Binder edits against a staphylococcal metal-dependent transcriptional regulator

The target was a metal-dependent transcriptional regulator from Staphylococcus, possibly a single domain of it.

Target sequence: MITDAQKKYLKIIFQLGGDIELVSNKMLSKKLGAAPPSISQMLDRLTEAGFVKSEHYRGVMLTKKGLTYTIEMTNNHEIIKAFFIKVLKVLLQSKKI

Starting minibinder, 74 residues: SAKVTAEEIEEAKEMARQAAEEGVDEELALKYAIRMFGLLSEIDQTEDKEERTKIFEKLVDLRDEFLKDVEAEQ

Backbone model:
Amino acid sequence: MITDAQKKYLKIIFQLGGDIELVSNKMLSKKLGAAPPSISQMLDRLTEAGFVKSEHYRGVMLTKKGLTYTIEMTNNHEIIKAFFIKVLKVLLQSKKI
Amino acid sequence: SAKVTAEEIEEAKEMARQAAEEGVDEELALKYAIRMFGLLSEIDQTEDKEERTKIFEKLVDLRDEFLKDVEAEQ
Repeated sequence: MITDAQKKYLKIIFQLGGDIELVSNKMLSKKLGAAPPSISQMLDRLTEAGFVKSEHYRGVMLTKKGLTYTIEMTNNHEIIKAFFIKVLKVLLQSKKI
Repeated sequence: SAKVTAEEIEEAKEMARQAAEEGVDEELALKYAIRMFGLLSEIDQTEDKEERTKIFEKLVDLRDEFLKDVEAEQ
């Protein structure tokens, strides 16, 4: 069961690119306006529920479960556009000299 | 049963043209855009919540497959 607070965190992680790259606690603290202990507690709950995974205190990414739940809350048009925009961003980054 | 509308096909074509401007193979991008619209149409025609979630999982898998194919072209 996903609470409204958990849904808000998942959406923000997705907006910050957390389906393809790590999102730091600092980025989340800035975006949510929440203190670091509150961020850490919520991320622990999301991790226990299988919605995110963390990498050694560097940040979190959405799991497949987490991304699936997040896009269920997103309208169809936004899903398609977001998926294509993010693929294009990965391609643009790979074009570095 | 799961149909992509003519409007969605035109939208997919425009997305593919934009992807091609960034160096993605236009035919590849079009193929994946149409497949994504098809899965969303299937979701719209599915009432069982567990089955809808499974189709959303396929959509995530499809995005990952698209990214992998685009990277392989590099």

The site was a mostly helical stretch of the target from Lys64 to Lys95, together with a loop bearing Asp19 and Ile20. Every structure and binding effect described here was computed, not measured.

The starting design, the first lead, had no reliable bound pose, so its contacts were unknown. Round 1 made G23P in a binder loop and Y32Q in helix 2. According to the prediction, the pair made the binder worse at holding the target. The pose stayed uncertain, leaving no contacts to explain why.

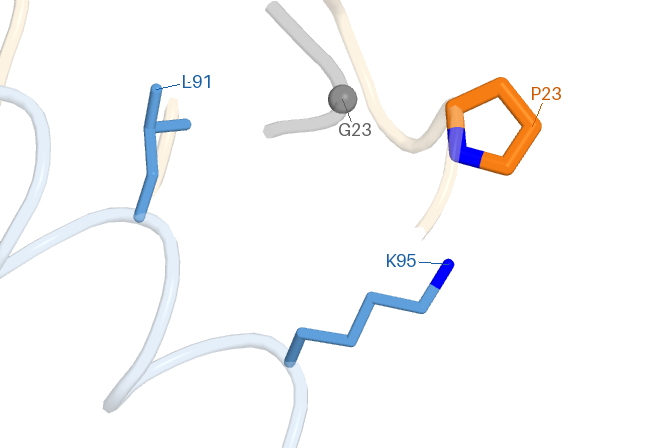
G23P with target Leu91 and Lys95, showing the old side chain in gray, the new in orange and target residues in blue. Only one of the repeated predictions is pictured each time, with dashes for its possible hydrogen bonds; the discussion ignores those that don't recur across predictions.

Round 2 made E57R and F66V in helix 3, where the old contacts were likewise unknown. So edited, the binder was expected to bind about as strongly as before. Its Arg57 grazed target Thr68, Val66 found no lasting partner, and neither edit was kept.

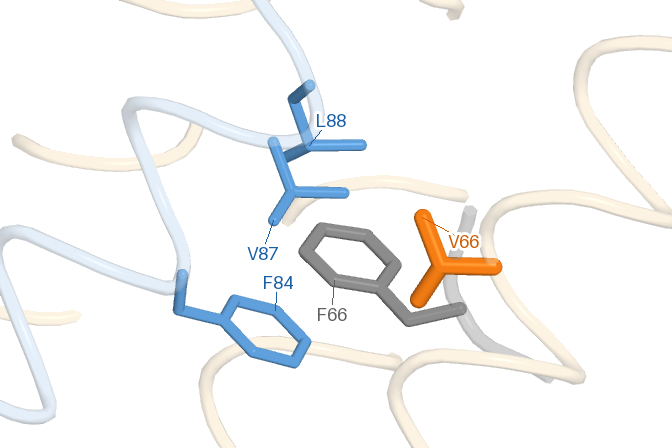
F66V with target Phe84, Val87 and Leu88.

Round 3 brought E11R in helix 1 and D61P in helix 3, which together tended to worsen predicted binding. No dependable pose emerged to explain this, although a proline may have disrupted the helix.

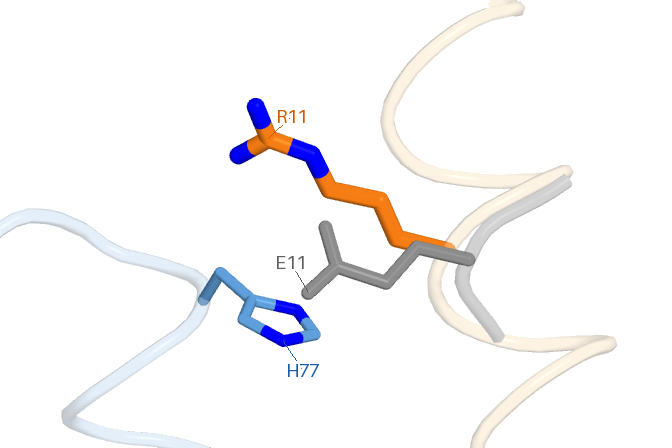
E11R with target His77, the old binder laid onto the new pose.

Round 4 made E57K and L59V in helix 3. Swapped into the starting design, they left modelled binding about the same. The pose remained unresolved, and the edits were dropped.

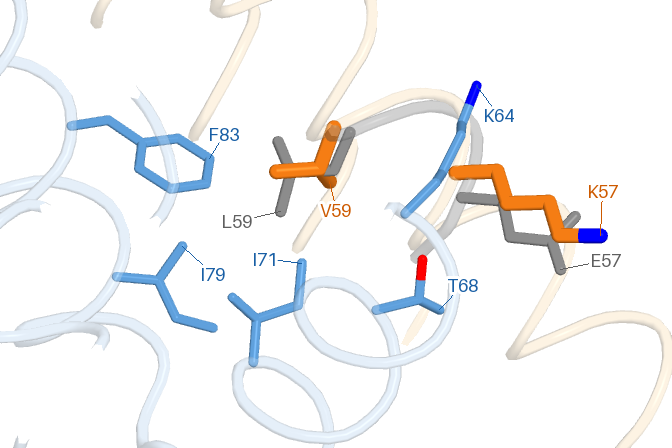
L59V and E57K with target Lys64, Thr68, Ile71, Ile79 and Phe83.

Round 5 made E22F in helix 1 and F56T in helix 3, again with no known prior contacts. For this variant, predicted affinity improved greatly, and it became the current lead. Binder Phe22 lay against target Leu88 and Leu92, and Thr56 against target Leu67. Added hydrophobic surface at one position, reduced bulk at the other, or both may have let the binder settle.

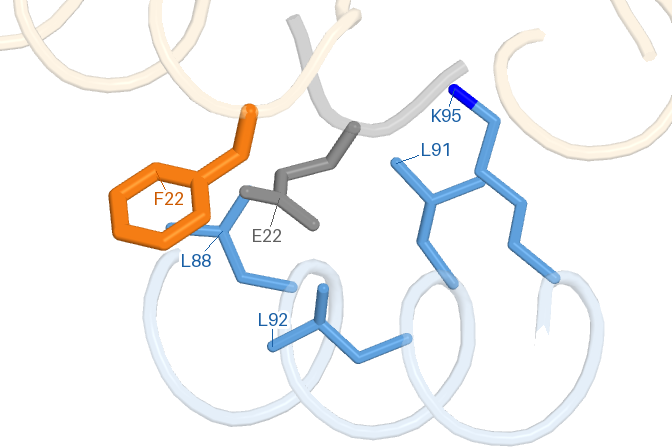
E22F with target Leu88, Leu91, Leu92 and Lys95.

Round 6 replaced that new ring through F22Q and added M36L in helix 2, where Met36 had touched target Ile80, Phe83 and Phe84. The modelled complex was likely tighter, and both edits entered the current lead. The pose shifted: Gln22 hydrogen-bonded to the backbone of target Lys89, and Leu36 met target Lys81 and Phe84. Binder Met15 left target His77 and Ile80 and reached Ile85, while binder Glu11 gained a salt bridge to target Lys81 despite nearing the like-charged Glu78. The gain may have come from this overall reseating.

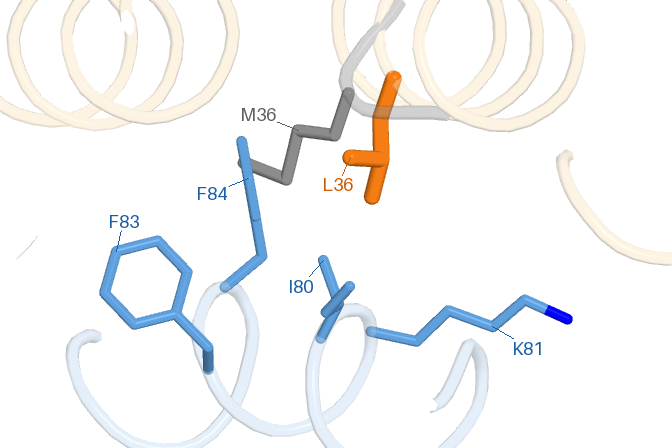
M36L with target Ile80, Lys81, Phe83 and Phe84.

Round 7 made M15D in helix 1 and L36K. Both old residues had touched target Lys81 and Phe84, and Met15 also Ile85. The prediction made this binder worse at holding the target. Asp15 only brushed target Lys81 and Ile85, while Lys36 kept Phe84 and hydrogen-bonded to the Lys81 backbone. Charges probably suited this largely hydrophobic patch poorly.

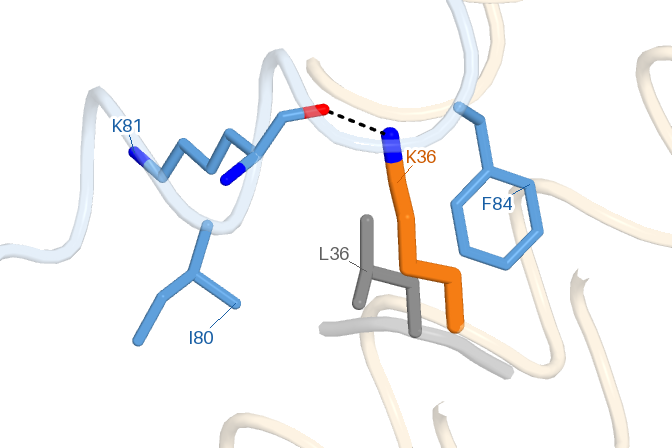
L36K with target Ile80, Lys81 and Phe84.

Round 8 made L36V and L40F in helix 2. Leu36 had rested on target Lys81 and Phe84, and Leu40 on target His77, Ile80 and Lys81. With these edits, the binder was expected to bind far less strongly. In a shifted pose, Val36 touched target Ile80, and Phe40 reached target Ile71, Asn76, Ile79 and Ile80. The altered shapes may have pushed the binder out of register.

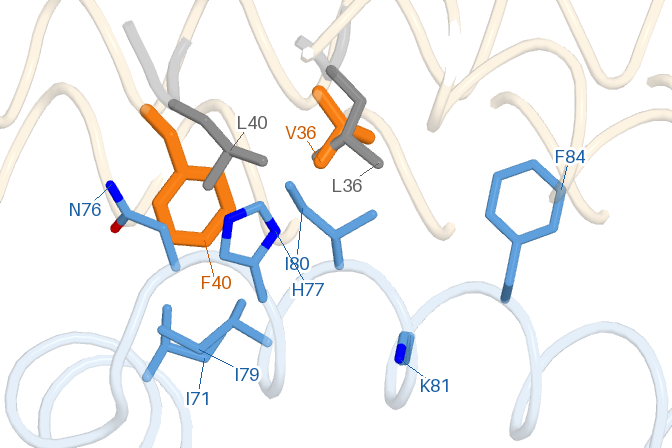
L40F and L36V with target residues including His77, Ile80, Lys81 and Phe84.

Round 9 made Q22Y and T53N. Gln22 had bonded to the target's Lys89 backbone, and Thr53, in helix 3, had held target Glu72 through packing and hydrogen bonds. The pair worsened predicted binding sharply. Tyr22 lay against target Leu88, Lys89 and Leu92, but Asn53 only skimmed target Thr68 and Glu72. The lost hydrogen bonds plausibly outweighed a new salt bridge from binder Arg52 to Glu72.

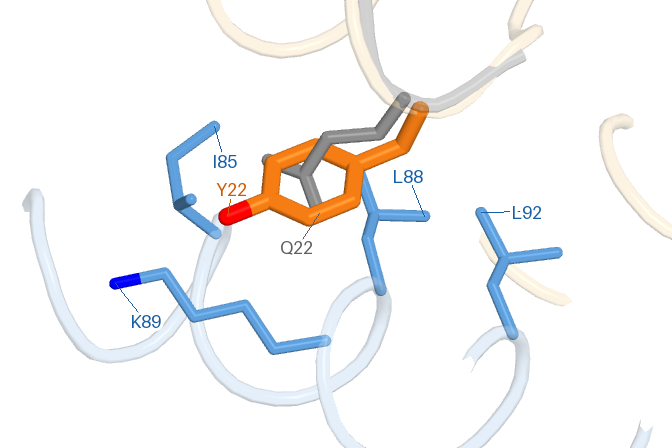
Q22Y with target Ile85, Leu88, Lys89 and Leu92.

Round 10 made L40I and L59S. Leu40 had contacted target His77, Ile80 and Lys81, and Leu59 target Ile80, Phe83 and Phe84. Placed in the current lead, the edits severely impaired modelled binding. Ile40 kept the same partners, whereas Ser59 scarcely reached Ile80. A small polar serine probably left the target's aromatic rings poorly covered.

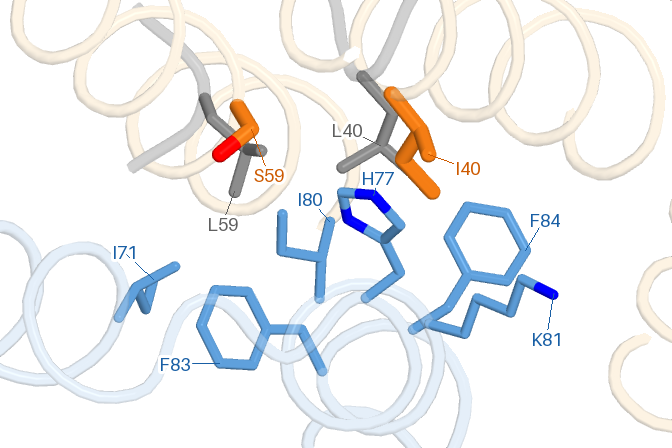
L40I and L59S with target residues including His77, Ile80, Phe83 and Phe84.

Round 11 made M15V and R63H. Met15 had touched target Lys81, Phe84 and Ile85. Arg63, in helix 3, had formed a salt bridge with target Asp19, bonded to the Phe83 backbone and lain along Phe83, Phe84 and Val87. Predicted affinity declined steeply. Val15 retained only Ile85, and His63 touched Phe84 and hydrogen-bonded to Asp19 without the salt bridge. Both replacements seemed too short to span the original partners.

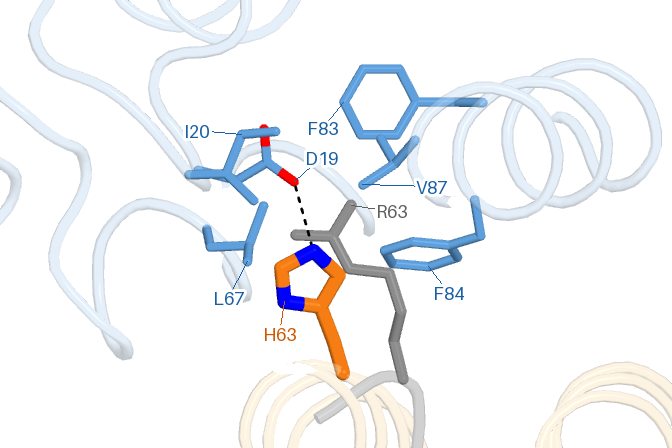
R63H with target residues including Asp19, Phe83, Phe84 and Val87.

Round 12 made Q22I and R63G, at residues that had bonded to target Lys89 and to target Asp19 and Phe83, respectively. The computed complex was likely far looser than the current lead's. No reliable pose remained, but glycine could supply neither arginine's charge nor its reach, and may also have weakened the helix.

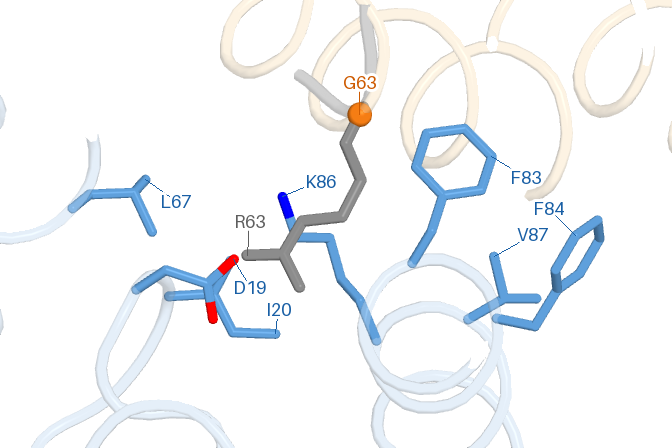
R63G with target residues including Asp19, Phe83, Phe84 and Val87.

Round 13 made A19R and D61E. Binder Ala19, in helix 1, had grazed target Leu88, and Asp61 had formed a salt bridge with target Lys64. According to the prediction, the binder became much worse at holding the target. It had no trustworthy pose, so a mismatch between arginine and the hydrophobic surface near Leu88 was only a guess.

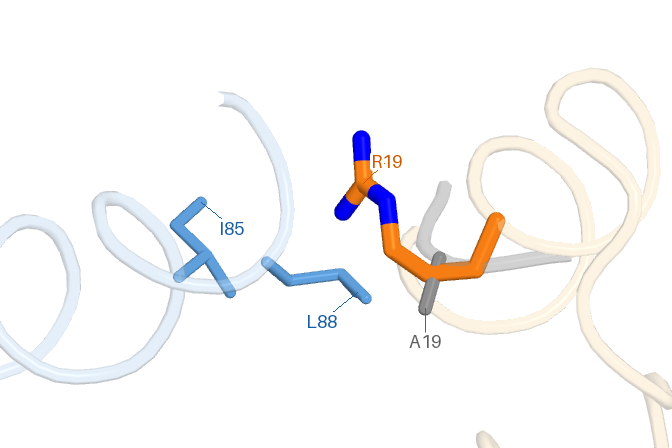
A19R with target Ile85 and Leu88.

Round 14 made T53N and T56R. Thr53 had bonded to target Glu72, and Thr56 had nestled among target Thr68, Ile71 and Glu72. So edited, the binder was expected to bind far more weakly. Its placement became uncertain, perhaps because arginine was too large for the space threonine had filled.

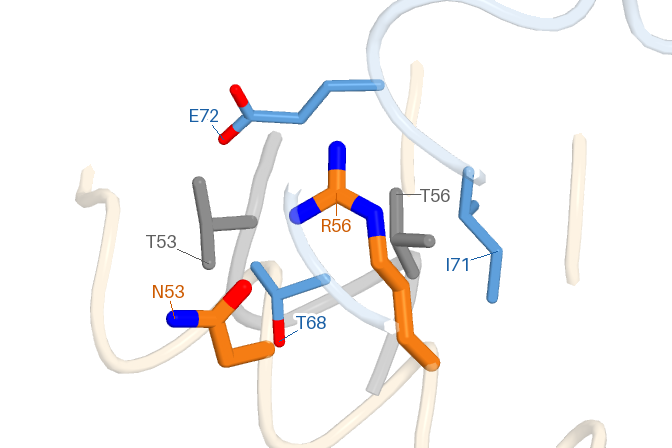
T56R and T53N with target Thr68, Ile71 and Glu72.

Round 15 made Q22K and L59Y, where Gln22 had bonded to target Lys89 and Leu59 had covered target Ile80, Phe83 and Phe84. The pair worsened predicted binding greatly. There was no dependable pose to inspect, though tyrosine may have been too bulky and polar for leucine's place.

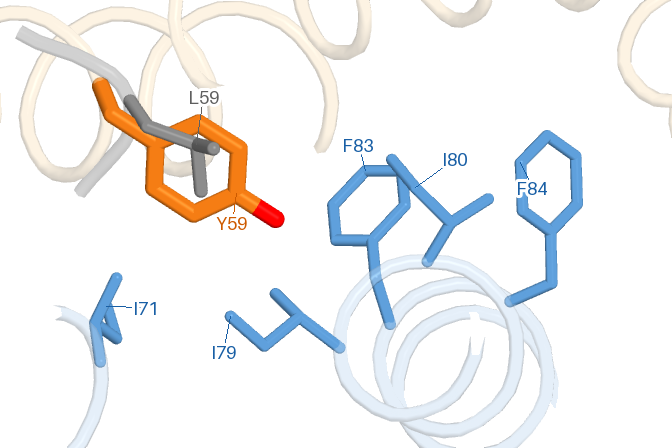
L59Y with target Ile71, Ile79, Ile80, Phe83 and Phe84.

Round 16 made D44H in helix 2 and V60Q in helix 3. Asp44 had hydrogen-bonded to target His77, and Val60 had touched target Leu67. Swapped into the current lead, the edits impaired modelled binding. His44 met target Glu72 and bonded to Asn76, while Gln60 stayed on Leu67. The likely cost was a shift in pose that parted binder Glu11 from target Lys81 and binder Met15 from target Ile85.

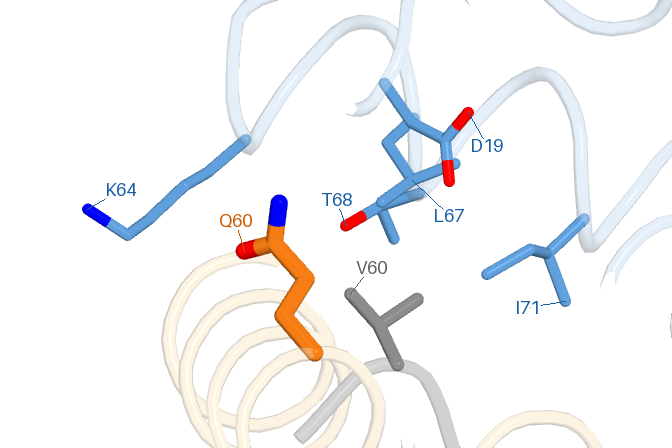
V60Q with target Asp19, Lys64, Leu67, Thr68 and Ile71.

Round 17 made E8D and A19I in helix 1. Glu8 had lacked a steady partner, and Ala19 had just reached target Leu88. Predicted affinity improved greatly, and this variant became the current lead. Asp8 also lacked a partner, but Ile19 fitted against target Ile85 and Leu88. Binder Tyr32, Arg52 and Phe66 gained contacts with target Phe84, Asn75 and Val87, respectively, although Gln22 lost its backbone bond. Filling a hydrophobic gap was the plausible reason, but neither edit was tested alone.

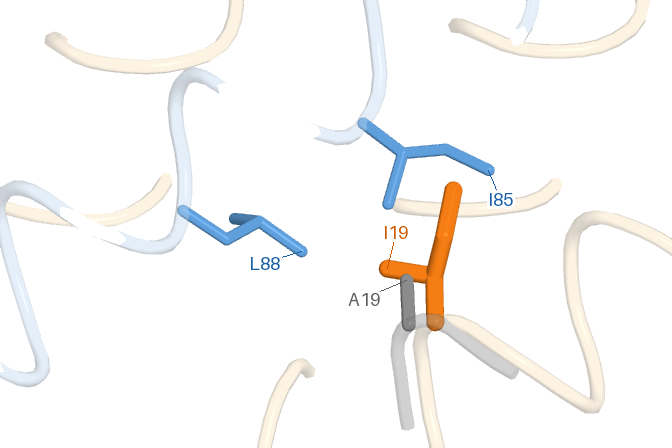
A19I with target Ile85 and Leu88.

Round 18 made L36M and L67K. Leu36 had touched target Phe84, and the binder's Leu67, in helix 3, target Val87, Val90 and Leu91. The modelled complex was likely looser. Met36 contacted target Lys81 and Phe84, while Lys67 kept Val87 and Leu91 but lost Val90. A charge on this nonpolar patch may have been costly, as may the loss of binder Leu59's contact with target Phe83.

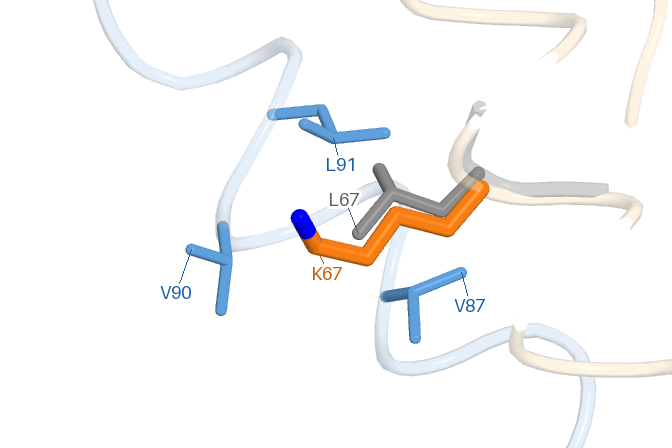
L67K with target Val87, Val90 and Leu91.

Round 19 made M15I and I19R. Met15 had lain against target Phe84 and Ile85, and Ile19 against target Ile85 and Leu88. The prediction made the binder far worse at holding the target. Ile15 lost Phe84, and Arg19 kept both partners but brought a charge beside them. Reduced reach and mismatched chemistry could each have contributed.

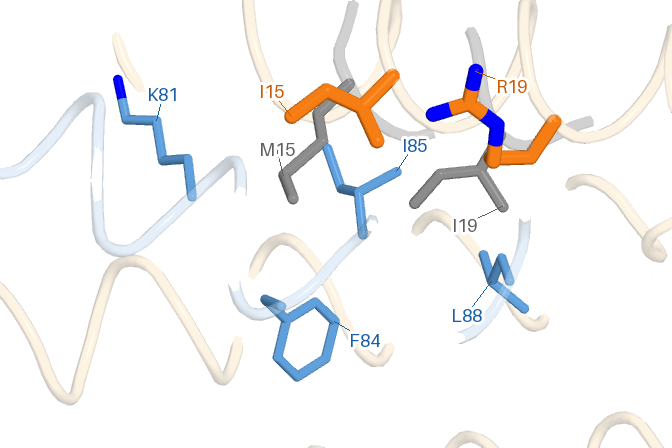
I19R and M15I with target Lys81, Phe84, Ile85 and Leu88.

The best design came from round 17. It carried E8D, A19I, E22Q, M36L and F56T relative to the start, and was predicted to bind far better, with a confidently modelled interface.

Final sequence: SAKVTAEDIEEAKEMARQIAEQGVDEELALKYAIRLFGLLSEIDQTEDKEERTKITEKLVDLRDEFLKDVEAEQ

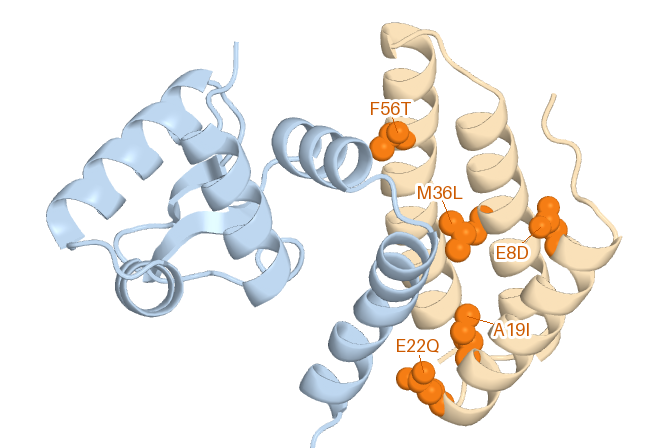
The final complex, with the target in pale blue, the binder in pale orange and side chains that differ from the start as orange spheres.

The predictions favored a hydrophobic binder face over the target's Ile80, Phe83, Phe84, Ile85, Val87, Leu88 and Leu91. On the binder, this meant a long methionine at 15, isoleucine at 19 and leucines at 36, 40, 59 and 67, supported by Tyr32 and Phe66. A small threonine at 56 suited the space beside target Thr68 and Ile71. Polar partners surrounded this core: binder Arg63 with target Asp19 and the Phe83 backbone, and, naming the binder first, Thr53 with Glu72, Asp44 with His77, Glu11 with Lys81 and Asp61 with Lys64.

Because edits came in pairs, single-position lessons remained inferences. With that limit, the predictions favored avoiding charges at binder positions 15, 19, 36 and 67, bulky replacements at 40, 56 and 59, shorter side chains at 15, 59 and 63, and any loss of the hydrogen bonding between binder Thr53 and target Glu72.